# Shaping a nanobody against a biotin-requiring enzyme

A site that mixes apolar side chains with charged ones, across both strands and loops, poses a chemical problem: a binder must cover the greasy surface without burying unpaired charges or leaving backbone groups short of hydrogen bonds. The target here was such a site on a biotin-requiring enzyme from Roseovarius lutimaris, possibly one domain of the full protein. All structures and binding outcomes below came from computation, and none was measured.

Target sequence: MVGTFYSRPSPDEPEFVSVGTQVEIGTPVCIIEVTKLFTTIESTKAGTVKAILAEDGQLVDYGQALFVID

Starting nanobody: QVQLQESGGGLVQAGDSLRLSCAASGRISSNYTMGWFRQAPGKEREFVAASTPPPVVTDSVKGRFTISRNNAKNTVYLQMNSLKPEDTAVYYCVAQRMYYVDGVIILGPPDYWGQGTQVTVSS

Folding the sequences together gives this model.
């Protein structure tokens, strides 16, 4: 168990991406929080988001797959 | 180069189970994970499952499909339970590179594709 997955920058804002969103290298896709330290995860590939493998507020582990970009 | 060969497809009725297998020839780098995509007629191919640790499946098959791996045989399996007509597709075994970003993985486009095996679920 590593941190909390957030699909949006804040509760009042839209999600970073949805299935079908086109992304580029550097496009923000989620935030991971560990003890009030917030890290924005950015895509390492250009392409289409084919799957989002975690839900907003879900605890996620080190090494867990979160996104499929195709 | 690595070749992927699927088996286990067929015609079944809704509610049935089916198990797909995929054997890889040659070594797959530890930076890759084996998994499954599928393509229904007239639709784009879509992600189904990856044998990452932990294994992951797409939302529409959670609770019904399970992916497992036999490392000694270089083989992954897709156990498909409670099949629905909407699961009808050609199922492709794939190998995708795992990209580590701050301790989590983004799965990239498949670099290796099998020939595909047809799964047809009739009502």
């Amino acid at each position: 168990m590593v941190g909390t997955f957030y699909s949006r920058p804040s509760p009042d804002e839209p999600e970073f991406v949805s299935v079908g969103t086109q992304v580029e290298i550097g496009t923000p896709v989620c935030i991971i929080e560990v003890t009030k330290l917030f890290t924005t995860i950015e895509s390492t590939k250009a392409g289409t988001v084919k799957a989002i493998l975690a839900e907003d507020g879900q605890l996620v582990d080190y090494g867990q797959a979160l996104f499929v970009i195709d | 180069q690595v070749q992927l060969q699927e088996s286990g497809g067929g015609l079944v009725q809704a509610g049935d189970s089916l198990r797909l297998s995929c054997a890889a020839s040659g070594r797959i780098s530890s930076n890759y994970t084996m998994g499954w995509f599928r393509q229904a007629p007239g639709k784009e191919r879509e992600f189904v499952a990856a044998s990452t640790p932990p294994p992951v499946v797409t939302d529409s098959v959670k609770g019904r499909f399970t992916i497992s791996r036999n490392n000694a045989k270089n083989t992954v399996y897709l156990q498909m339970n409670s099949l629905k007509p909407e699961d009808t597709a050609v199922y492709y075994c794939v190998a995708q590179r795992m990209y580590y970003v701050d301790g989590v993985i983004i799965l990239g486009p498949p670099d290796y594709w099998g020939q595909g095996t047809q799964v047809t679920v009739s009502s």

Residues are numbered sequentially along each chain, without an antibody numbering scheme. Initially, the binder's CDR3 ran alongside target residues G63 to I69, pairing backbone to backbone, while CDR2 and the framework covered neighbouring surface. Every change was made in the binder, and each step was compared with the parent, the best design up to that point.

## Y99→H + V104→I

Y99→H + V104→I was predicted to bind far better than the starting design. Both CDR3 positions kept their partners: H99 lay against target K45, and I104 against target I41 and L66. The smaller ring may have sat more easily beside the lysine, or the extra methylene may have filled the apolar patch better. The contacts did not explain the gain, however, and binder D102 and I106 even lost touch with target T39 and S43, respectively. This variant became the parent.

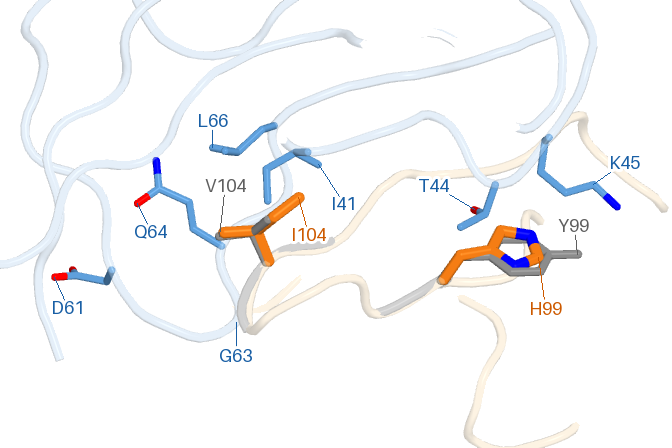
V104→I and Y99→H near target I41, K45 and L66, with old side chains gray, new ones orange and target residues blue. Only one of the repeated predictions is pictured each time, with dashes for its possible hydrogen bonds; some don't hold up in repeat predictions, and the text doesn't count them.

## H99→Y + I106→V

H99→Y + I106→V was expected to hurt severely, and no reliable pose emerged. It restored tyrosine at the position facing target K45 and shortened the CDR3 side chain that had rested on target F67 and I69. A loss of apolar packing was plausible, but could not be separated from the reversion.

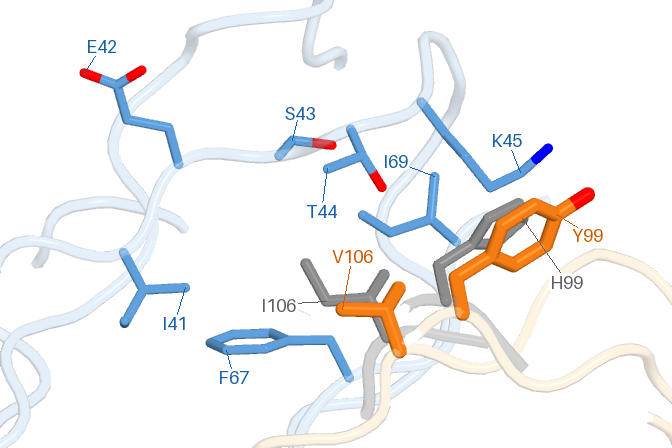
I106→V and H99→Y beside target K45, F67 and I69.

## T52→P + G103→A

With T52→P + G103→A, the binder was much less likely to bind, by the model, and could not be placed with confidence. In the parent, T52 of CDR2 had touched target A65, and G103 of CDR3 had made a backbone hydrogen bond with target G63. Proline restricts the backbone and may have distorted CDR2, although the alanine could also have contributed.

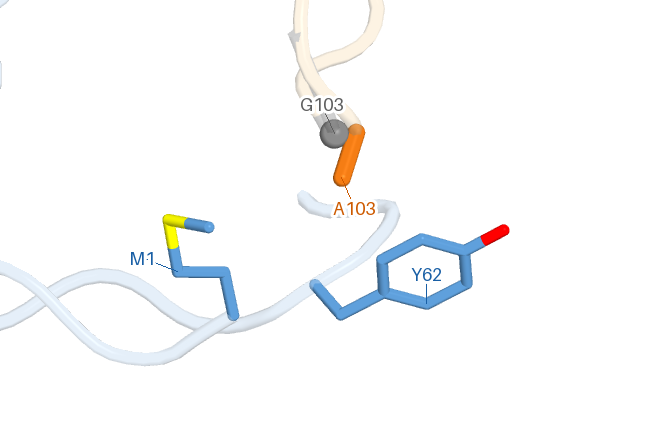
G103→A with target M1 and Y62.

## D102→L + L107→Y

D102→L + L107→Y was predicted to be strongly deleterious, leaving the pose uncertain. Binder D102 had leaned on target I41. L107 had been more deeply engaged, covering target A65 and V68 while its backbone bonded to F67 and I69. A larger, hydroxyl-bearing ring might not have fitted there without disturbing that pairing.

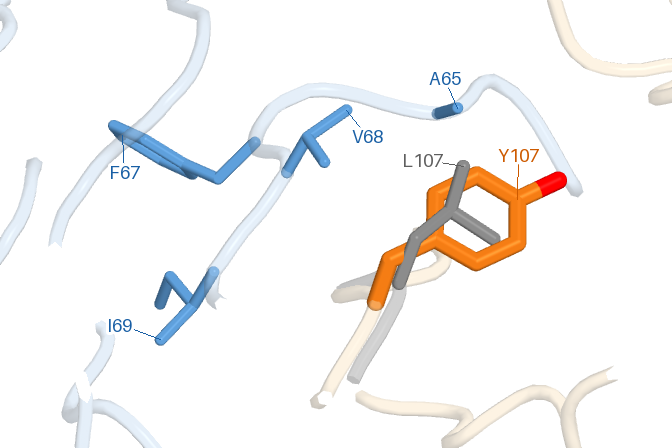
L107→Y among target A65, F67, V68 and I69.

## P53→T + G103→R

P53→T + G103→R was predicted to be neutral, so the parent stayed. Binder position 53, in CDR2, remained peripheral. R103 preserved the backbone bond to target G63 and added packing on target M1 and Y62, showing that the model did not require glycine here. Elsewhere, binder I106 regained target S43, but framework R45 lost a salt bridge to target D70, so gains and losses may have cancelled.

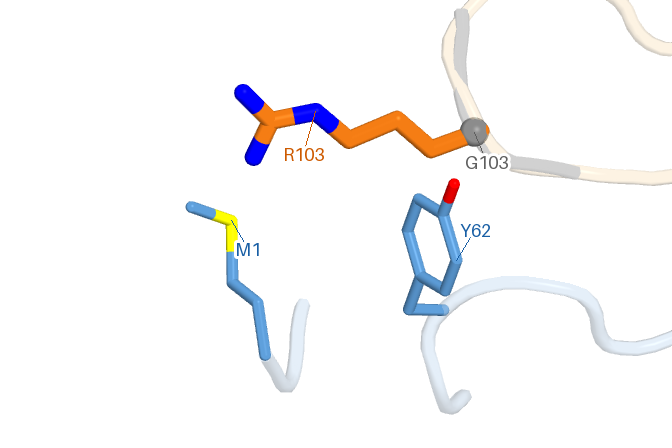
G103→R beside target M1 and Y62.

## V57→Y + V101→W

A steep reduction in affinity was expected from V57→Y + V101→W, which yielded no dependable pose. V57 of CDR2 had only grazed target L53, whereas V101 of CDR3 had nestled against target I41 and T44. Crowding by the indole was a reasonable inference, though both positions had grown considerably.

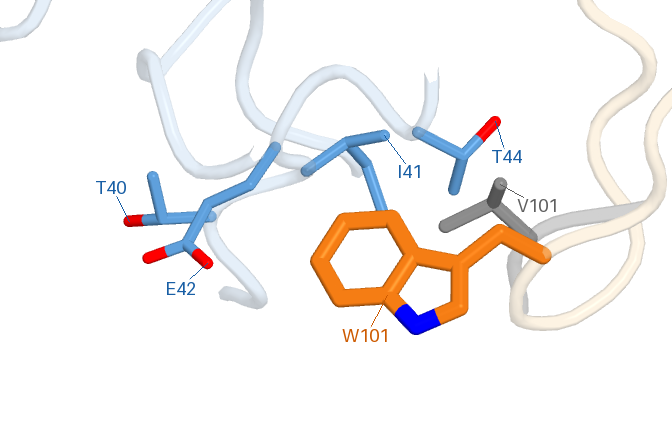
V101→W near target I41, E42 and T44.

## G103→S + I106→W

G103→S + I106→W was predicted to bind far worse, with no trustworthy placement. The parent had used these positions for the backbone bond to target G63 and for packing on target F67 and I69. Since position 103 had already accommodated arginine, suspicion fell mainly on the tryptophan.

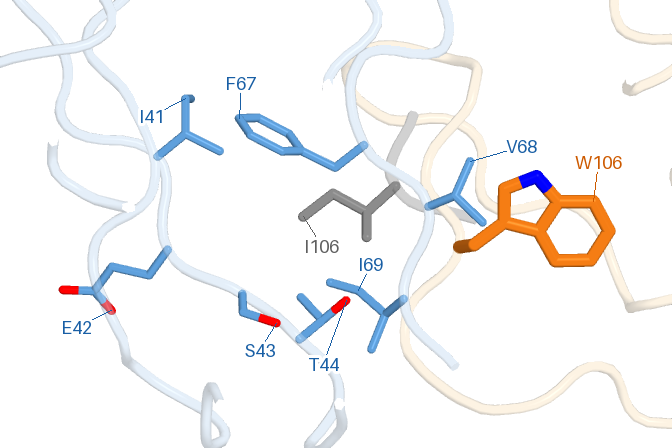
I106→W, with the variant laid onto the parent's pose, near target S43, F67 and I69.

## G103→Y + I106→W

G103→Y + I106→W was likewise expected to hurt greatly, and its pose was also unresolved. Tryptophan at 106 had now accompanied both a small and a large residue at 103. Together with the earlier valine variant, this suggested that the surface at target F67 and I69 suited isoleucine's size and shape, although no step changed 106 alone.

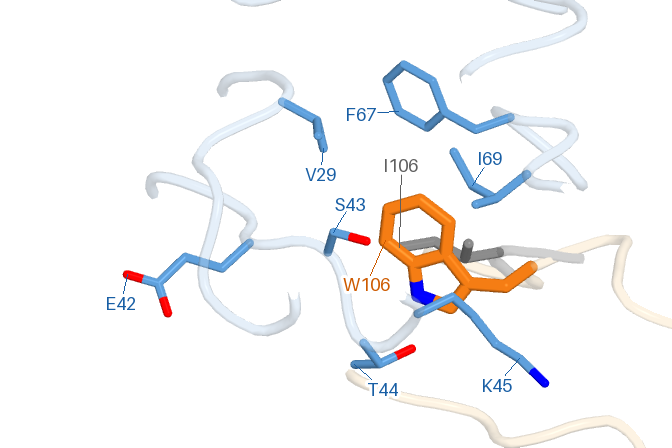
I106→W near target S43, T44, F67 and I69.

## H99→Y + I104→P

By the model, H99→Y + I104→P was far less likely to bind, and no convincing complex formed. Proline would shorten the side chain that had reached target I41 and L66 and constrain the backbone within the paired stretch of CDR3. The return of tyrosine at the position facing target K45 again confounded the result.

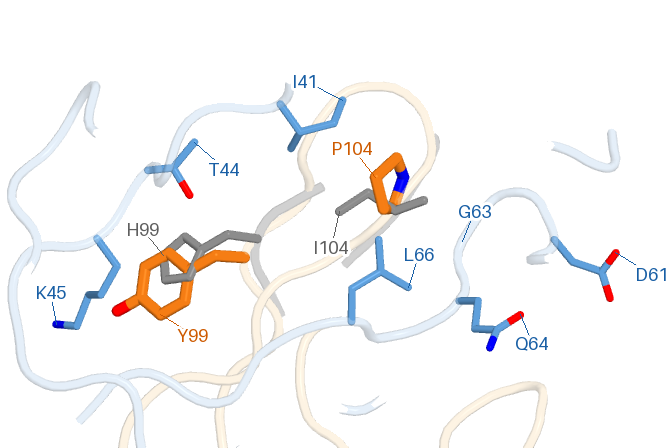
I104→P and H99→Y with target I41, K45 and L66.

## Q96→L + Y100→L

Q96→L + Y100→L was expected to enhance affinity. At the base of CDR3, L96 merely brushed target V68, as the glutamine had. Binder Y100 had scarcely reached target G63, but L100 packed on target Y62, and binder D102 recovered its contact with target T39. A leucine against an aromatic ring offered a plausible apolar gain, though the credit belonged to the pair. Both changes were carried forward.

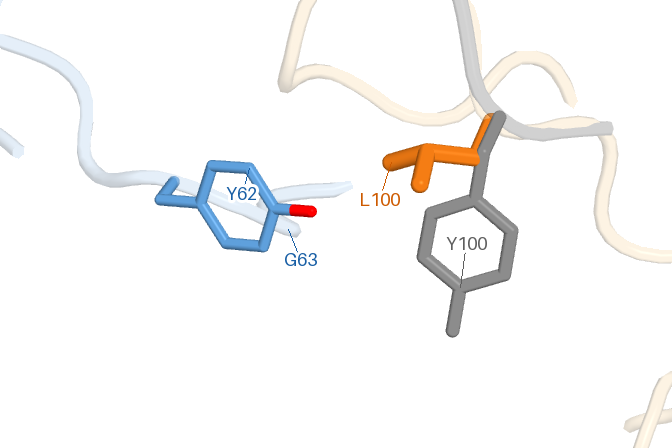
Y100→L beside target Y62 and G63.

## D102→G + I105→Y

D102→G + I105→Y was predicted to be beneficial. Y105 reproduced the isoleucine's contacts, lying over target G63 and A65 with backbone bonds to Q64 and L66. G102 gave up the aspartate's packing on target T39 and I41, and binder L100 slipped off target Y62. The contacts therefore did not account for the improvement; removing a charge beside apolar I41, or loosening the loop, may have helped. This variant became the parent.

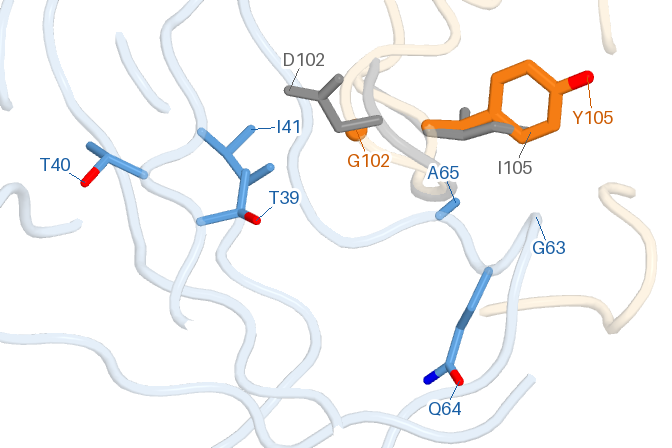
I105→Y and D102→G near target T39, I41, G63 and A65.

## Y105→I + P109→E

Y105→I + P109→E was predicted to bind much worse. I105 kept the same packing and backbone bonds as the tyrosine. In CDR3, P109 had rested on target K45 and D70, but E109 retained only D70, placing one carboxylate near another. Framework F37 also left target V68 and D70, and framework R45 lost its hydrogen bond to the backbone of target K50. New packing by binder P54, I104 and I106 evidently did not compensate.

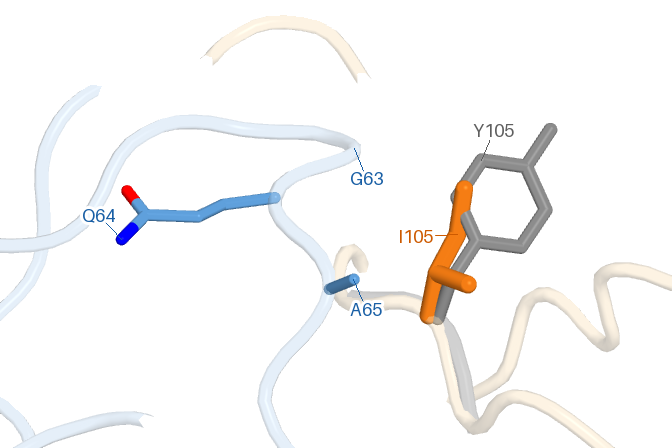
Y105→I over target G63, Q64 and A65.

## T52→R + Y105→Q

T52→R + Y105→Q was expected to leave affinity about the same, and the parent was retained. Binder R52 had no lasting contact with the target, which suggested that the threonine's contact with target A65 was dispensable. Q105 held the backbone bonds and added packing on target Q64, while framework F37 gained target K50. Position 105 thus appeared able to accept a polar side chain.

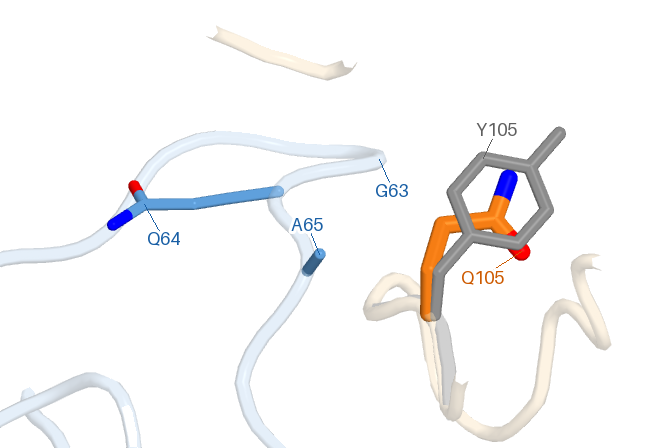
Y105→Q over target G63, Q64 and A65.

## G102→K + Y105→T

The predicted effect of G102→K + Y105→T was also neutral, and neither change was kept. Binder K102 packed on target T39 and I41. T105 maintained the backbone pairing and donated or accepted a hydrogen bond with the backbone of target G63. Binder L100 and I104 picked up target Y62 and I32, respectively, yet these additional contacts brought no predicted advantage.

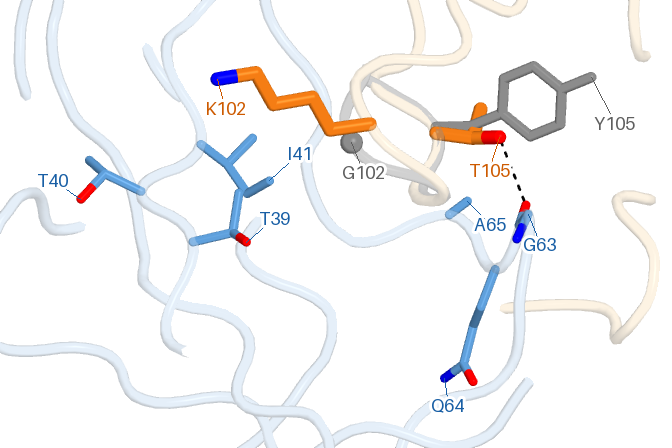
Y105→T and G102→K near target T39, I41, G63 and A65.

## H99→Y + P109→E

H99→Y + P109→E was expected to reduce affinity sharply. Binder Y99 still touched target K45, but E109 again lost that residue and stayed beside target D70. The same framework contacts of F37 and R45 disappeared. Their loss with tyrosine still at 105 implicated the glutamate, perhaps through charge repulsion or the removal of proline's rigidity.

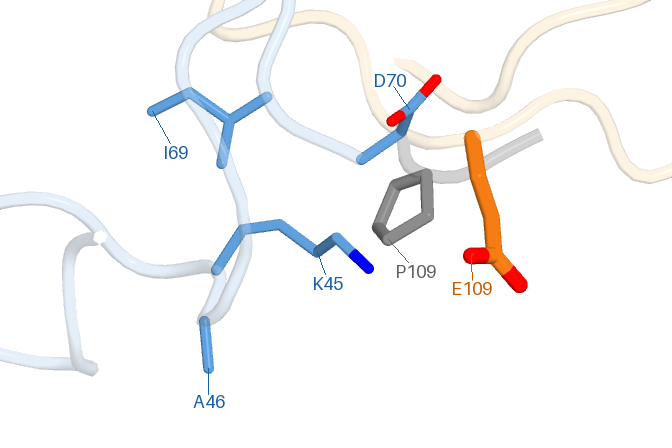
P109→E near target K45, I69 and D70.

## P53→N + V101→G

P53→N + V101→G was predicted to be deleterious. Binder N53, like the proline, hardly reached target G63. G101 gave up the valine's packing on target I41 and T44, the likelier cause. With the tryptophan variant, this suggested that position 101 needed a side chain of moderate size.

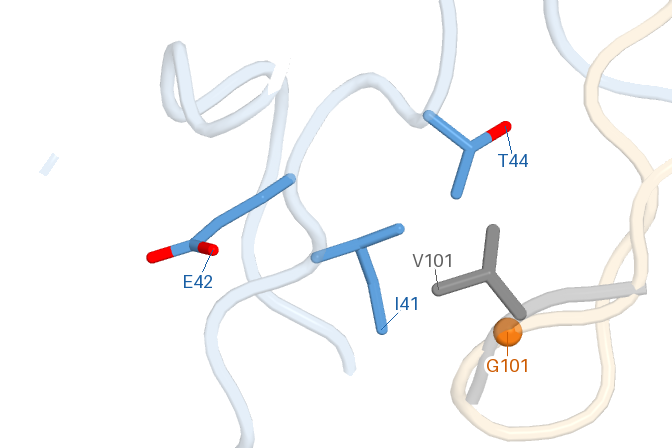
V101→G beside target I41, E42 and T44.

## Y105→V + P109→E

Y105→V + P109→E was predicted to bind worse. Binder V105 preserved the packing and backbone bonds, and P54, L100 and I104 gained contacts. Once more, however, E109 lost target K45, and framework F37 and R45 lost their hold on target V68, D70 and K50. This pattern accompanied every variant with glutamate at 109.

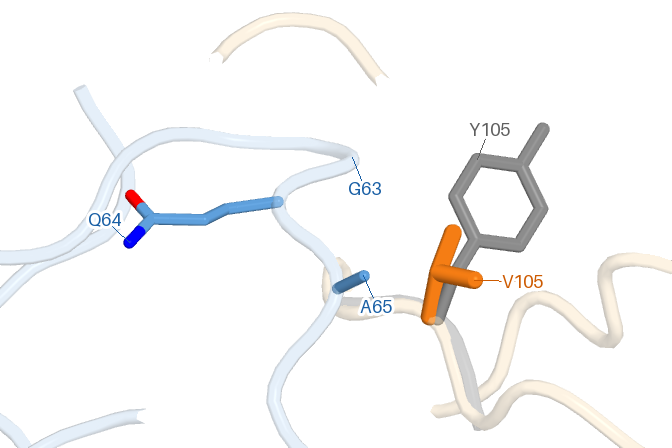
Y105→V over target G63, Q64 and A65.

## The resulting design

The best design carried Q96→L + Y99→H + Y100→L + D102→G + V104→I + I105→Y. It was predicted to bind far better than the start, with a confidently modelled interface.

Final nanobody: QVQLQESGGGLVQAGDSLRLSCAASGRISSNYTMGWFRQAPGKEREFVAASTPPPVVTDSVKGRFTISRNNAKNTVYLQMNSLKPEDTAVYYCVALRMHLVGGIYILGPPDYWGQGTQVTVSS

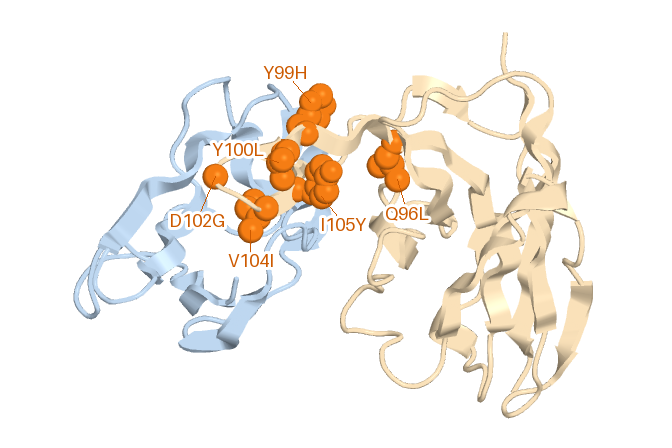
The final complex, with the target pale blue, the binder pale orange and side chains differing from the start as orange spheres.

## What the target wants from a binder

The predictions favored a CDR3 that paired with the target backbone, through binder G103 to target G63, Y105 to Q64 and L66, and L107 to F67 and I69. Medium aliphatic side chains flanked this pairing: binder V101 on target I41 and T44, I104 on L66, I106 on S43 and F67, and L107 on A65 and V68. Histidine at 99 and proline at 109 were favored beside target K45. The framework completed the interface, with F37 and F47 covering target V68 and its surroundings, and E44 and R45 engaging target K50.

Binder positions 102 and 105 appeared permissive, and 103 accepted arginine. The predictions argued against glutamate at 109 near target D70, tryptophan at 106 and a return to tyrosine at 99. Less firmly, they disfavored large aromatics at 101 or 107, smaller side chains at 101 or 106, and proline at 52 or 104. Because all changes came in pairs, each of these preferences remained an inference.